User: The target is a putative acyltransferase from Cognatishimia: MPFEYEIRPAITDDADAISAMITRSYSELLKPDYNPRILAKALPRIGKARPELLITGTYFVAESENGDILGAGGWTDISPTRGLGIAGEGHMRHVAVDPSHLRRGIAGALAAAAFASARDSGVTCLRCMSTLTAEPFYERMGFETVQPIELTLEPGLFFPAIEMRRRLN

The starting design is a 63-residue minibinder: NKYEFLEKLYEKFIKIFSKIRKDFFRKHKDPKSRKIFQKIFRKFLKKVQEFFEKLGFKFRYYF

Where do they meet?

Reply: The binder's two helices lie against the target's R50–T58 stretch and its surface around D77 and I78. Its C-terminal tail reaches toward target R93, H94 and L151. All structures and binding effects here are computed predictions, with no laboratory measurement behind them.

User: What do the binder swaps R21→Y + E53→A do?

Reply: Predicted affinity is higher, and this candidate becomes the working design. In the first helix, Y21 still packs against target I55 but lacks arginine's hydrogen bond to its backbone. In the second, A53 stays against target G83 and L84 without glutamate's backbone hydrogen bonds. Uncharged packing may suit these spots, though neither swap can be credited alone.

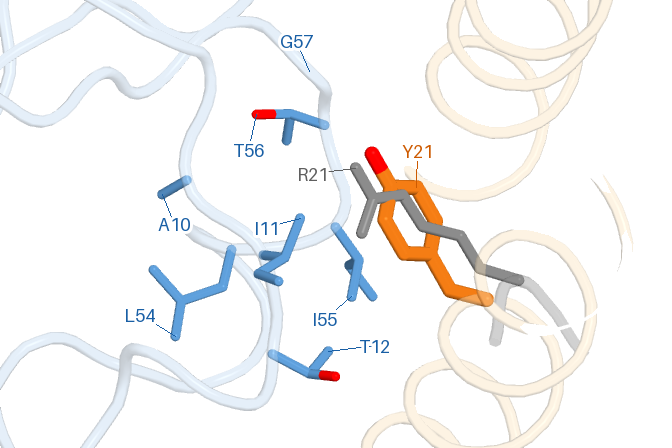
R21→Y near target I55 and T56, with the old side chain gray, the new one orange and target residues blue. Each close-up shows one of several predicted models, with close polar atoms joined by dashes; the text follows the consensus of the predictions, so the two can differ.

User: What about F63→N, at the tip of the tail?

Reply: It gives lower predicted affinity. F63 nestles among target I46, H94, M129, T131, L151 and F159, while asparagine only grazes target R93 and H94. A small polar group probably cannot fill this largely hydrophobic pocket.

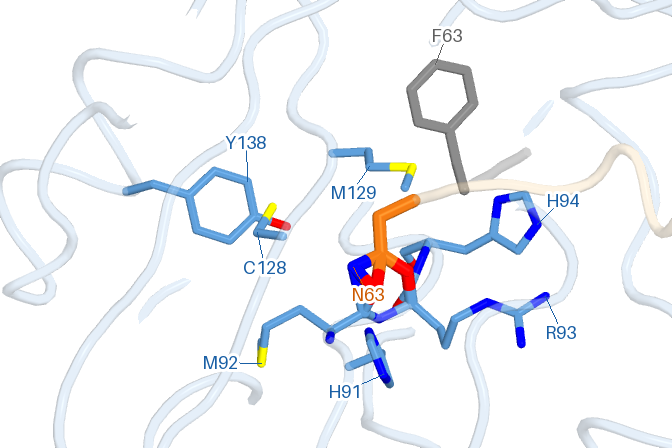
F63→N with target R93, H94 and M129.

User: And Y61→F + F63→E?

Reply: Predicted affinity is lower. F61 keeps its contact with target R50 and adds packing on target E52, P80 and R93. E63 forms a salt bridge with target R93 but gives up the pocket contacts. That loss is the likely cost, although the swaps come together.

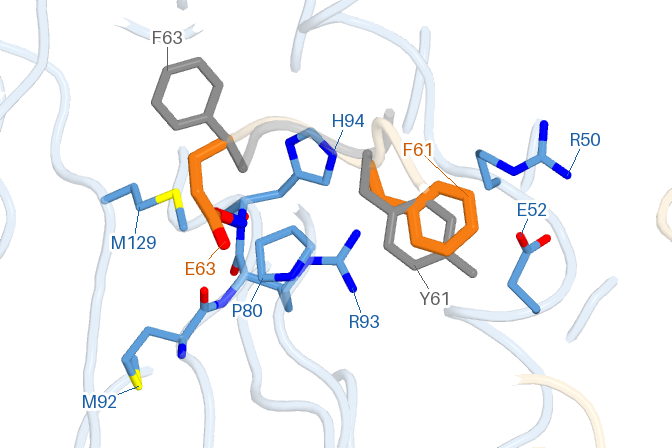
Y61→F + F63→E with target R50, P80, R93 and H94.

User: How does R42→Q fare in the second helix?

Reply: Predicted affinity is much lower. R42 packs against target T56, T58 and W75, forms a salt bridge with target D77 and hydrogen-bonds to target S121. Shorter, neutral glutamine retains only the T56 contact. Binder K46 pairs with target D77 instead, apparently a poor substitute.

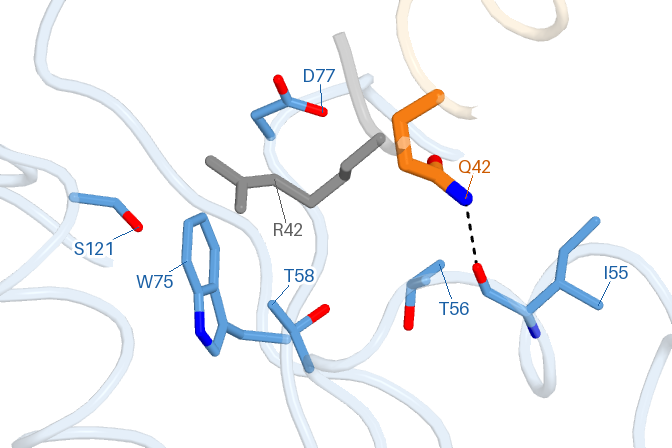
R42→Q with target T56, W75, D77 and S121.

User: What about F17→Y + R42→Q?

Reply: This pair also leaves predicted affinity much lower. In the first helix, F17 only brushes target I55, and tyrosine finds no lasting contact. Q42 again keeps just target T56, and since that swap is so costly alone, it could account for the result.

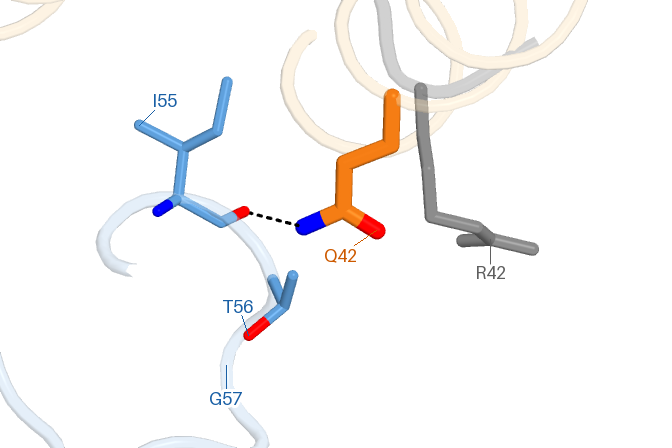
R42→Q near target I55, T56 and G57, with the old binder overlaid on the new pose.

User: What happens with Y10→F in the first helix?

Reply: Predicted affinity is lower. Y10 packs against target E52 and hydrogen-bonds to it. Without the hydroxyl, the ring hardly reaches that residue, and binder E11 loses its salt bridge with target R50. The hydroxyl seems to secure this end of the helix.

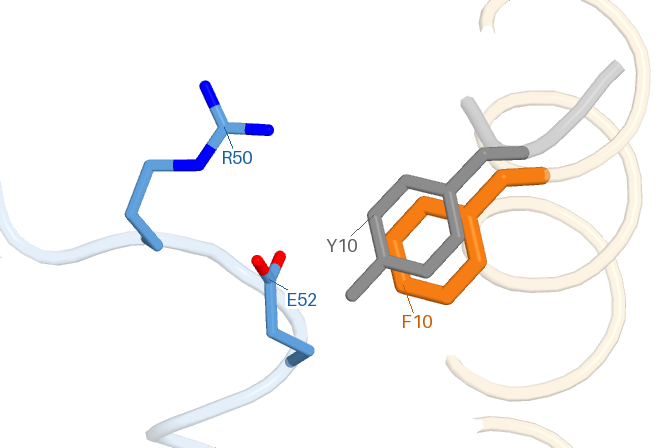
Y10→F with target R50 and E52.

User: And R42→S?

Reply: The result is much lower predicted affinity. Serine hydrogen-bonds to the backbone of target T56 but loses arginine's contacts with target T58, W75, D77 and S121. As with glutamine, the missing reach and positive charge probably matter.

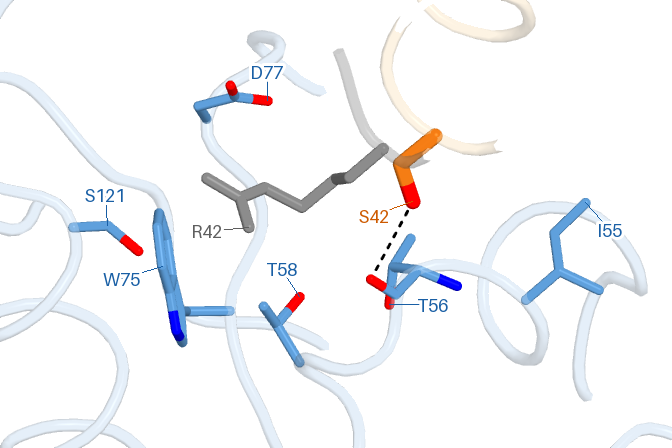
R42→S with target T56, W75, D77 and S121.

User: What does Q38→A do in the second helix?

Reply: Predicted affinity is higher, making this candidate the working design. Q38 rests against target G57, having lost its starting hydrogen bonds to the target backbone with the first pair of swaps. Alanine only skims target T56 and G57, so new contacts don't explain the gain. It may help by favoring the helix or removing an unsatisfied polar group.

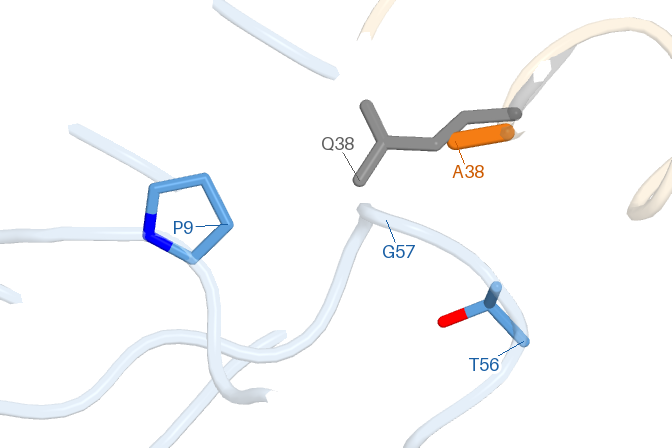
Q38→A beside target T56 and G57.

User: How about Y21→W?

Reply: Tryptophan gives lower predicted affinity. Tyrosine packs on target I55, and the larger ring extends to target T56 and G57 too. The contacts don't explain the decline, though the bulk may fit awkwardly against this loop.

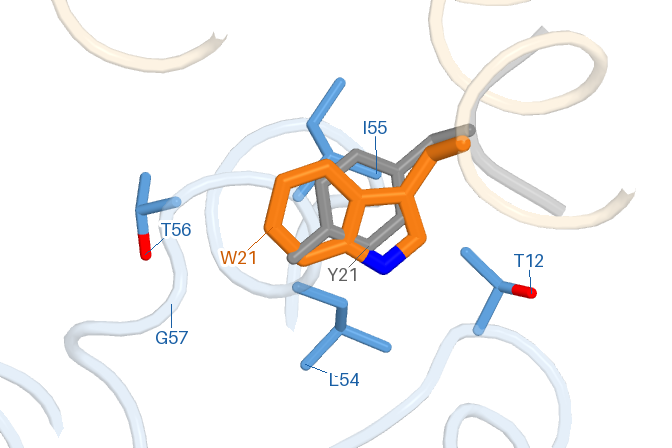
Y21→W with target I55, T56 and G57.

User: What about Y61→H in the tail?

Reply: Predicted affinity is about the same, so the working design keeps tyrosine. Y61 packs on target R50, and its backbone hydrogen-bonds to target R93. Histidine keeps the R50 contact, adds packing and hydrogen bonds with target E52 and P80, and drops the R93 bond. Either ring seems acceptable.

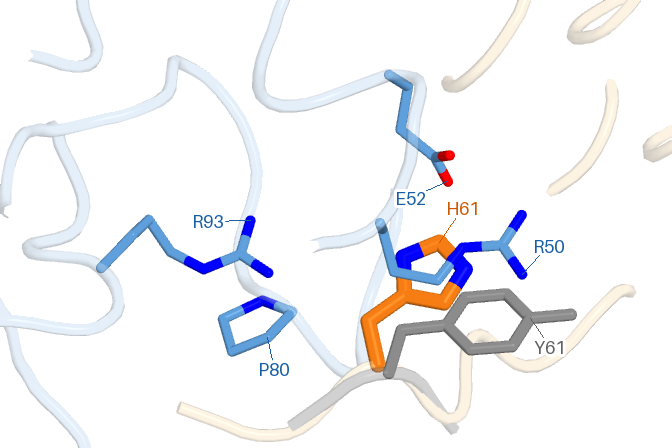
Y61→H with target R50, E52, P80 and R93.

User: And I14→Y in the first helix?

Reply: Predicted affinity is much lower. I14 sits against target P51 and E52. Tyrosine keeps both, reaches target I55 and hydrogen-bonds to the P51 backbone. Elsewhere, though, binder E11 loses its salt bridge to target R50, and the tail loses contacts with target T81 and R93. The large ring may disturb how the binder seats.

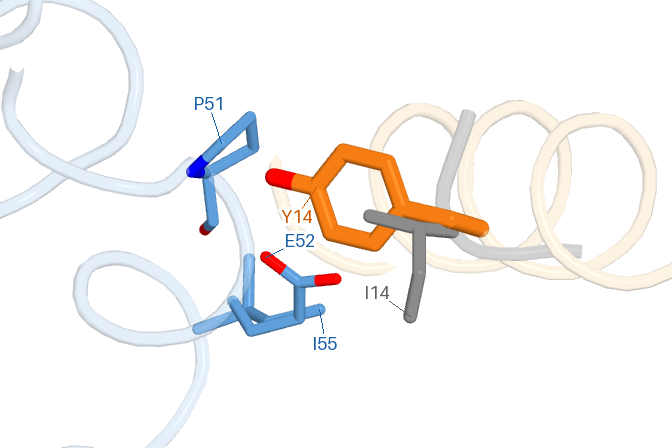
I14→Y with target P51, E52 and I55.

User: What comes of R60→Y + Y61→H?

Reply: Predicted affinity is essentially unchanged, and neither swap is kept. R60 makes only glancing contact, whereas Y60 lies against target T152, L153 and P155. H61 here mirrors tyrosine's contacts with target R50 and R93. The extra tail packing brings no evident benefit.

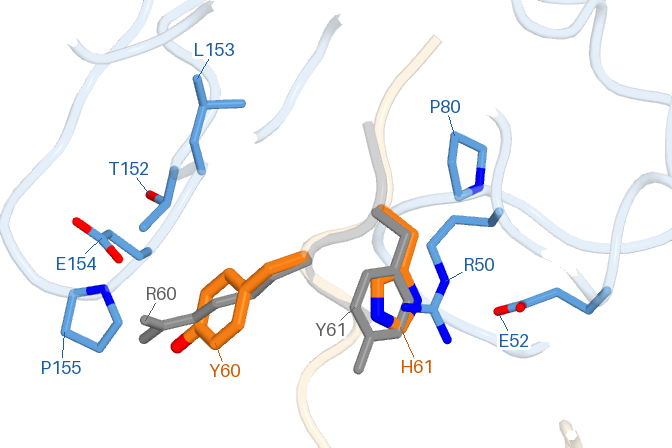
R60→Y + Y61→H with target R50, T152, L153 and P155.

User: What does F63→Y do?

Reply: It leaves predicted affinity lower. Tyrosine still touches target I46, H94 and L151 but loses phenylalanine's packing on target M129, T131 and F159. The pocket appears to accommodate an added hydroxyl poorly.

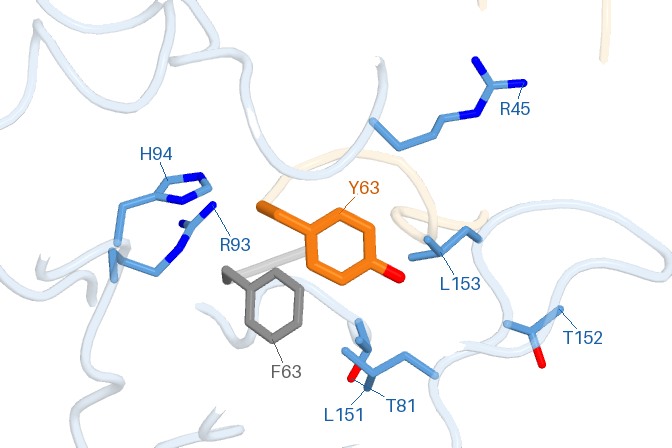
F63→Y with target R93, H94 and L151.

User: And Y10→E?

Reply: Predicted affinity is much lower. The packing and hydrogen bond with target E52 disappear, and glutamate merely brushes target R82. Binder Y61 also leaves target R50. Putting an acid near the acidic E52 may add repulsion to the loss of the ring.

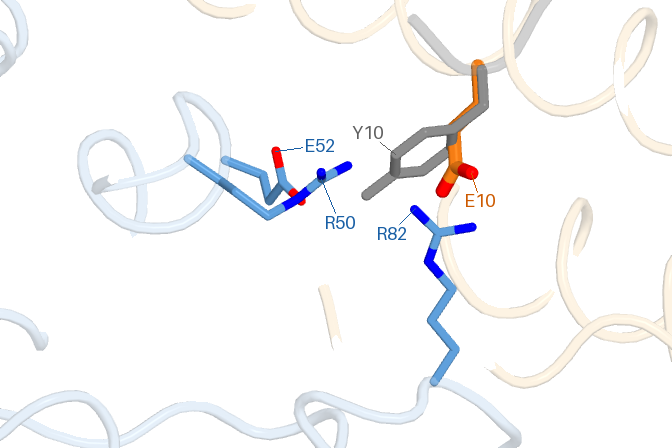
Y10→E with target R50, E52 and R82.

User: How does F59→M + F63→R fare?

Reply: Together they give lower predicted affinity. In the tail, M59 keeps phenylalanine's contact with target T81 but not with target G83. R63 gives up the pocket and sits near target R50 and R82, which share its positive charge. That looks unfavorable, but the two effects can't be separated.

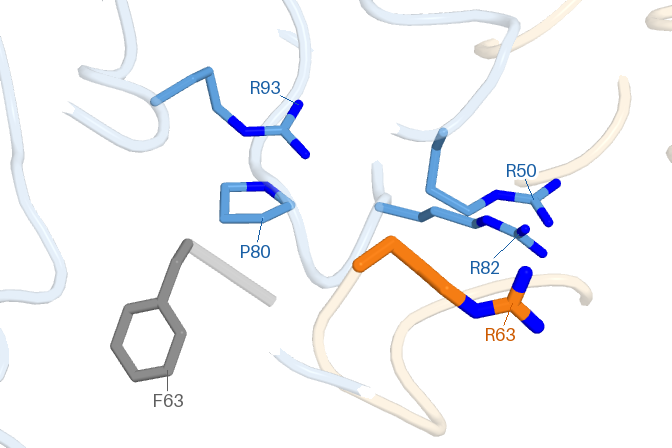
F63→R near target R50, R82 and R93, with the old binder overlaid on the new pose.

User: What about A38→N?

Reply: Predicted affinity is lower. Asparagine, like alanine, scarcely meets target T56 and G57, while binder R42 loses its contact with target T58 and binder Y61 its bond to target R93. With glutamine also trailing alanine, this position seems to prefer a small, helix-friendly residue.

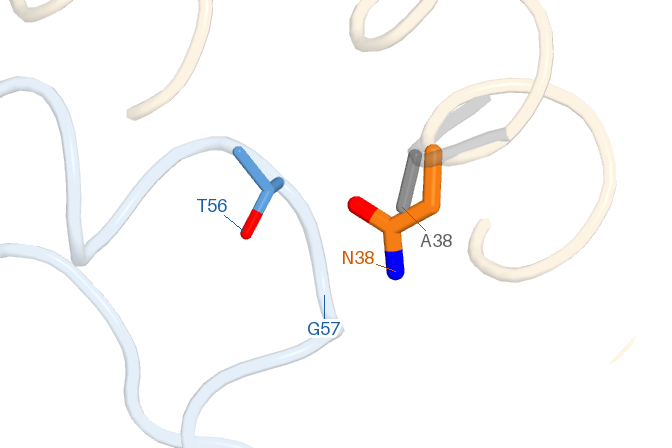
A38→N beside target T56 and G57.

User: And I14→T + K22→L, both in the first helix?

Reply: Predicted affinity is much lower. The pose shifts, and T14 touches target I55 in place of target P51 and E52. L22 trades lysine's salt bridge with target D13 for packing on target R8 and I11. Binder Y10 and E11 lose their hold on target E52 and R50. Either swap could be unseating the helix.

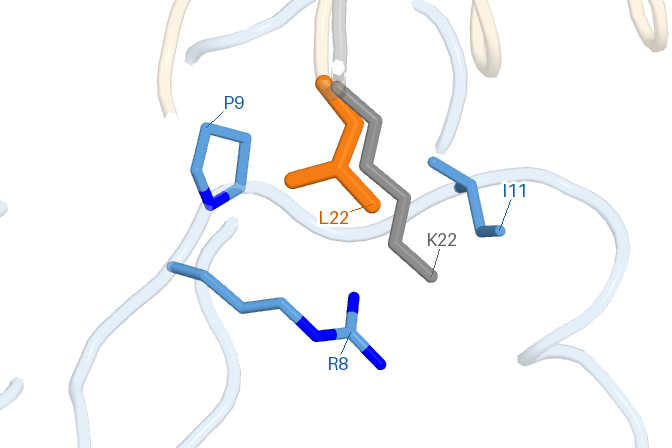
K22→L near target R8, P9 and I11, with the old binder overlaid on the new pose.

User: What does K46→M do in the second helix?

Reply: Predicted affinity stays about level, so lysine remains. K46 packs on target D77 and I78, and methionine keeps only the D77 contact. Positive charge seems dispensable here, perhaps because binder R42 already pairs with that acid.

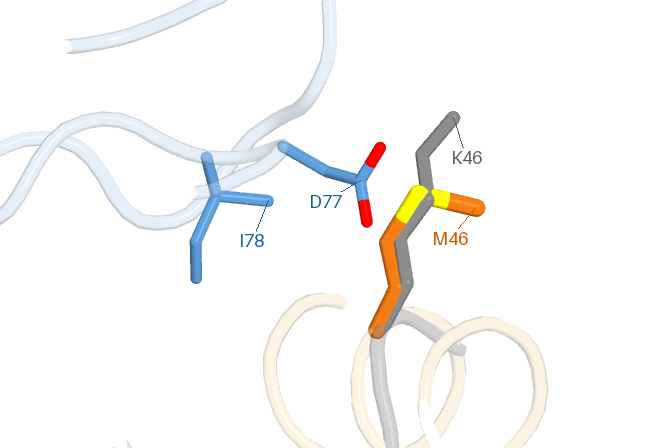
K46→M with target D77 and I78.

User: Which design comes out best overall?

Reply: The working design carrying R21→Y + E53→A + Q38→A has much higher predicted affinity than the start, with a confidently modelled interface: NKYEFLEKLYEKFIKIFSKIYKDFFRKHKDPKSRKIFAKIFRKFLKKVQEFFAKLGFKFRYYF

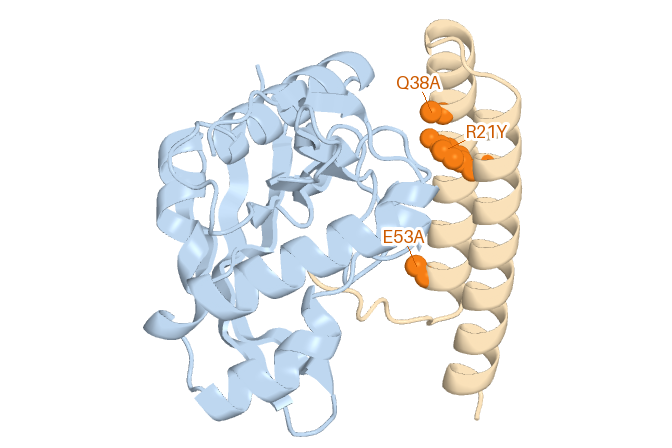
The final complex, with the target pale blue, the binder pale orange and side chains that differ from the start as orange spheres.

User: What does this target want from a binder?

Reply: The predictions favor arginine at binder position 42, reaching across target W75 to D77 and S121, and phenylalanine at 63, filling the pocket around target M129 and F159. In the first helix, they favor tyrosine at 10 to hydrogen-bond with target E52, and isoleucine at 14 against target P51. Alanine suits binder position 38, while tyrosine at 21 and alanine at 53 are supported as a pair. Positions 46, 60 and 61 tolerate the alternatives tried.

The predictions argue against shorter, neutral side chains at 42, polar or charged groups at 63, an acid at 10, amides at 38, and bulkier side chains at 14 or 21, even when these touch more of the target.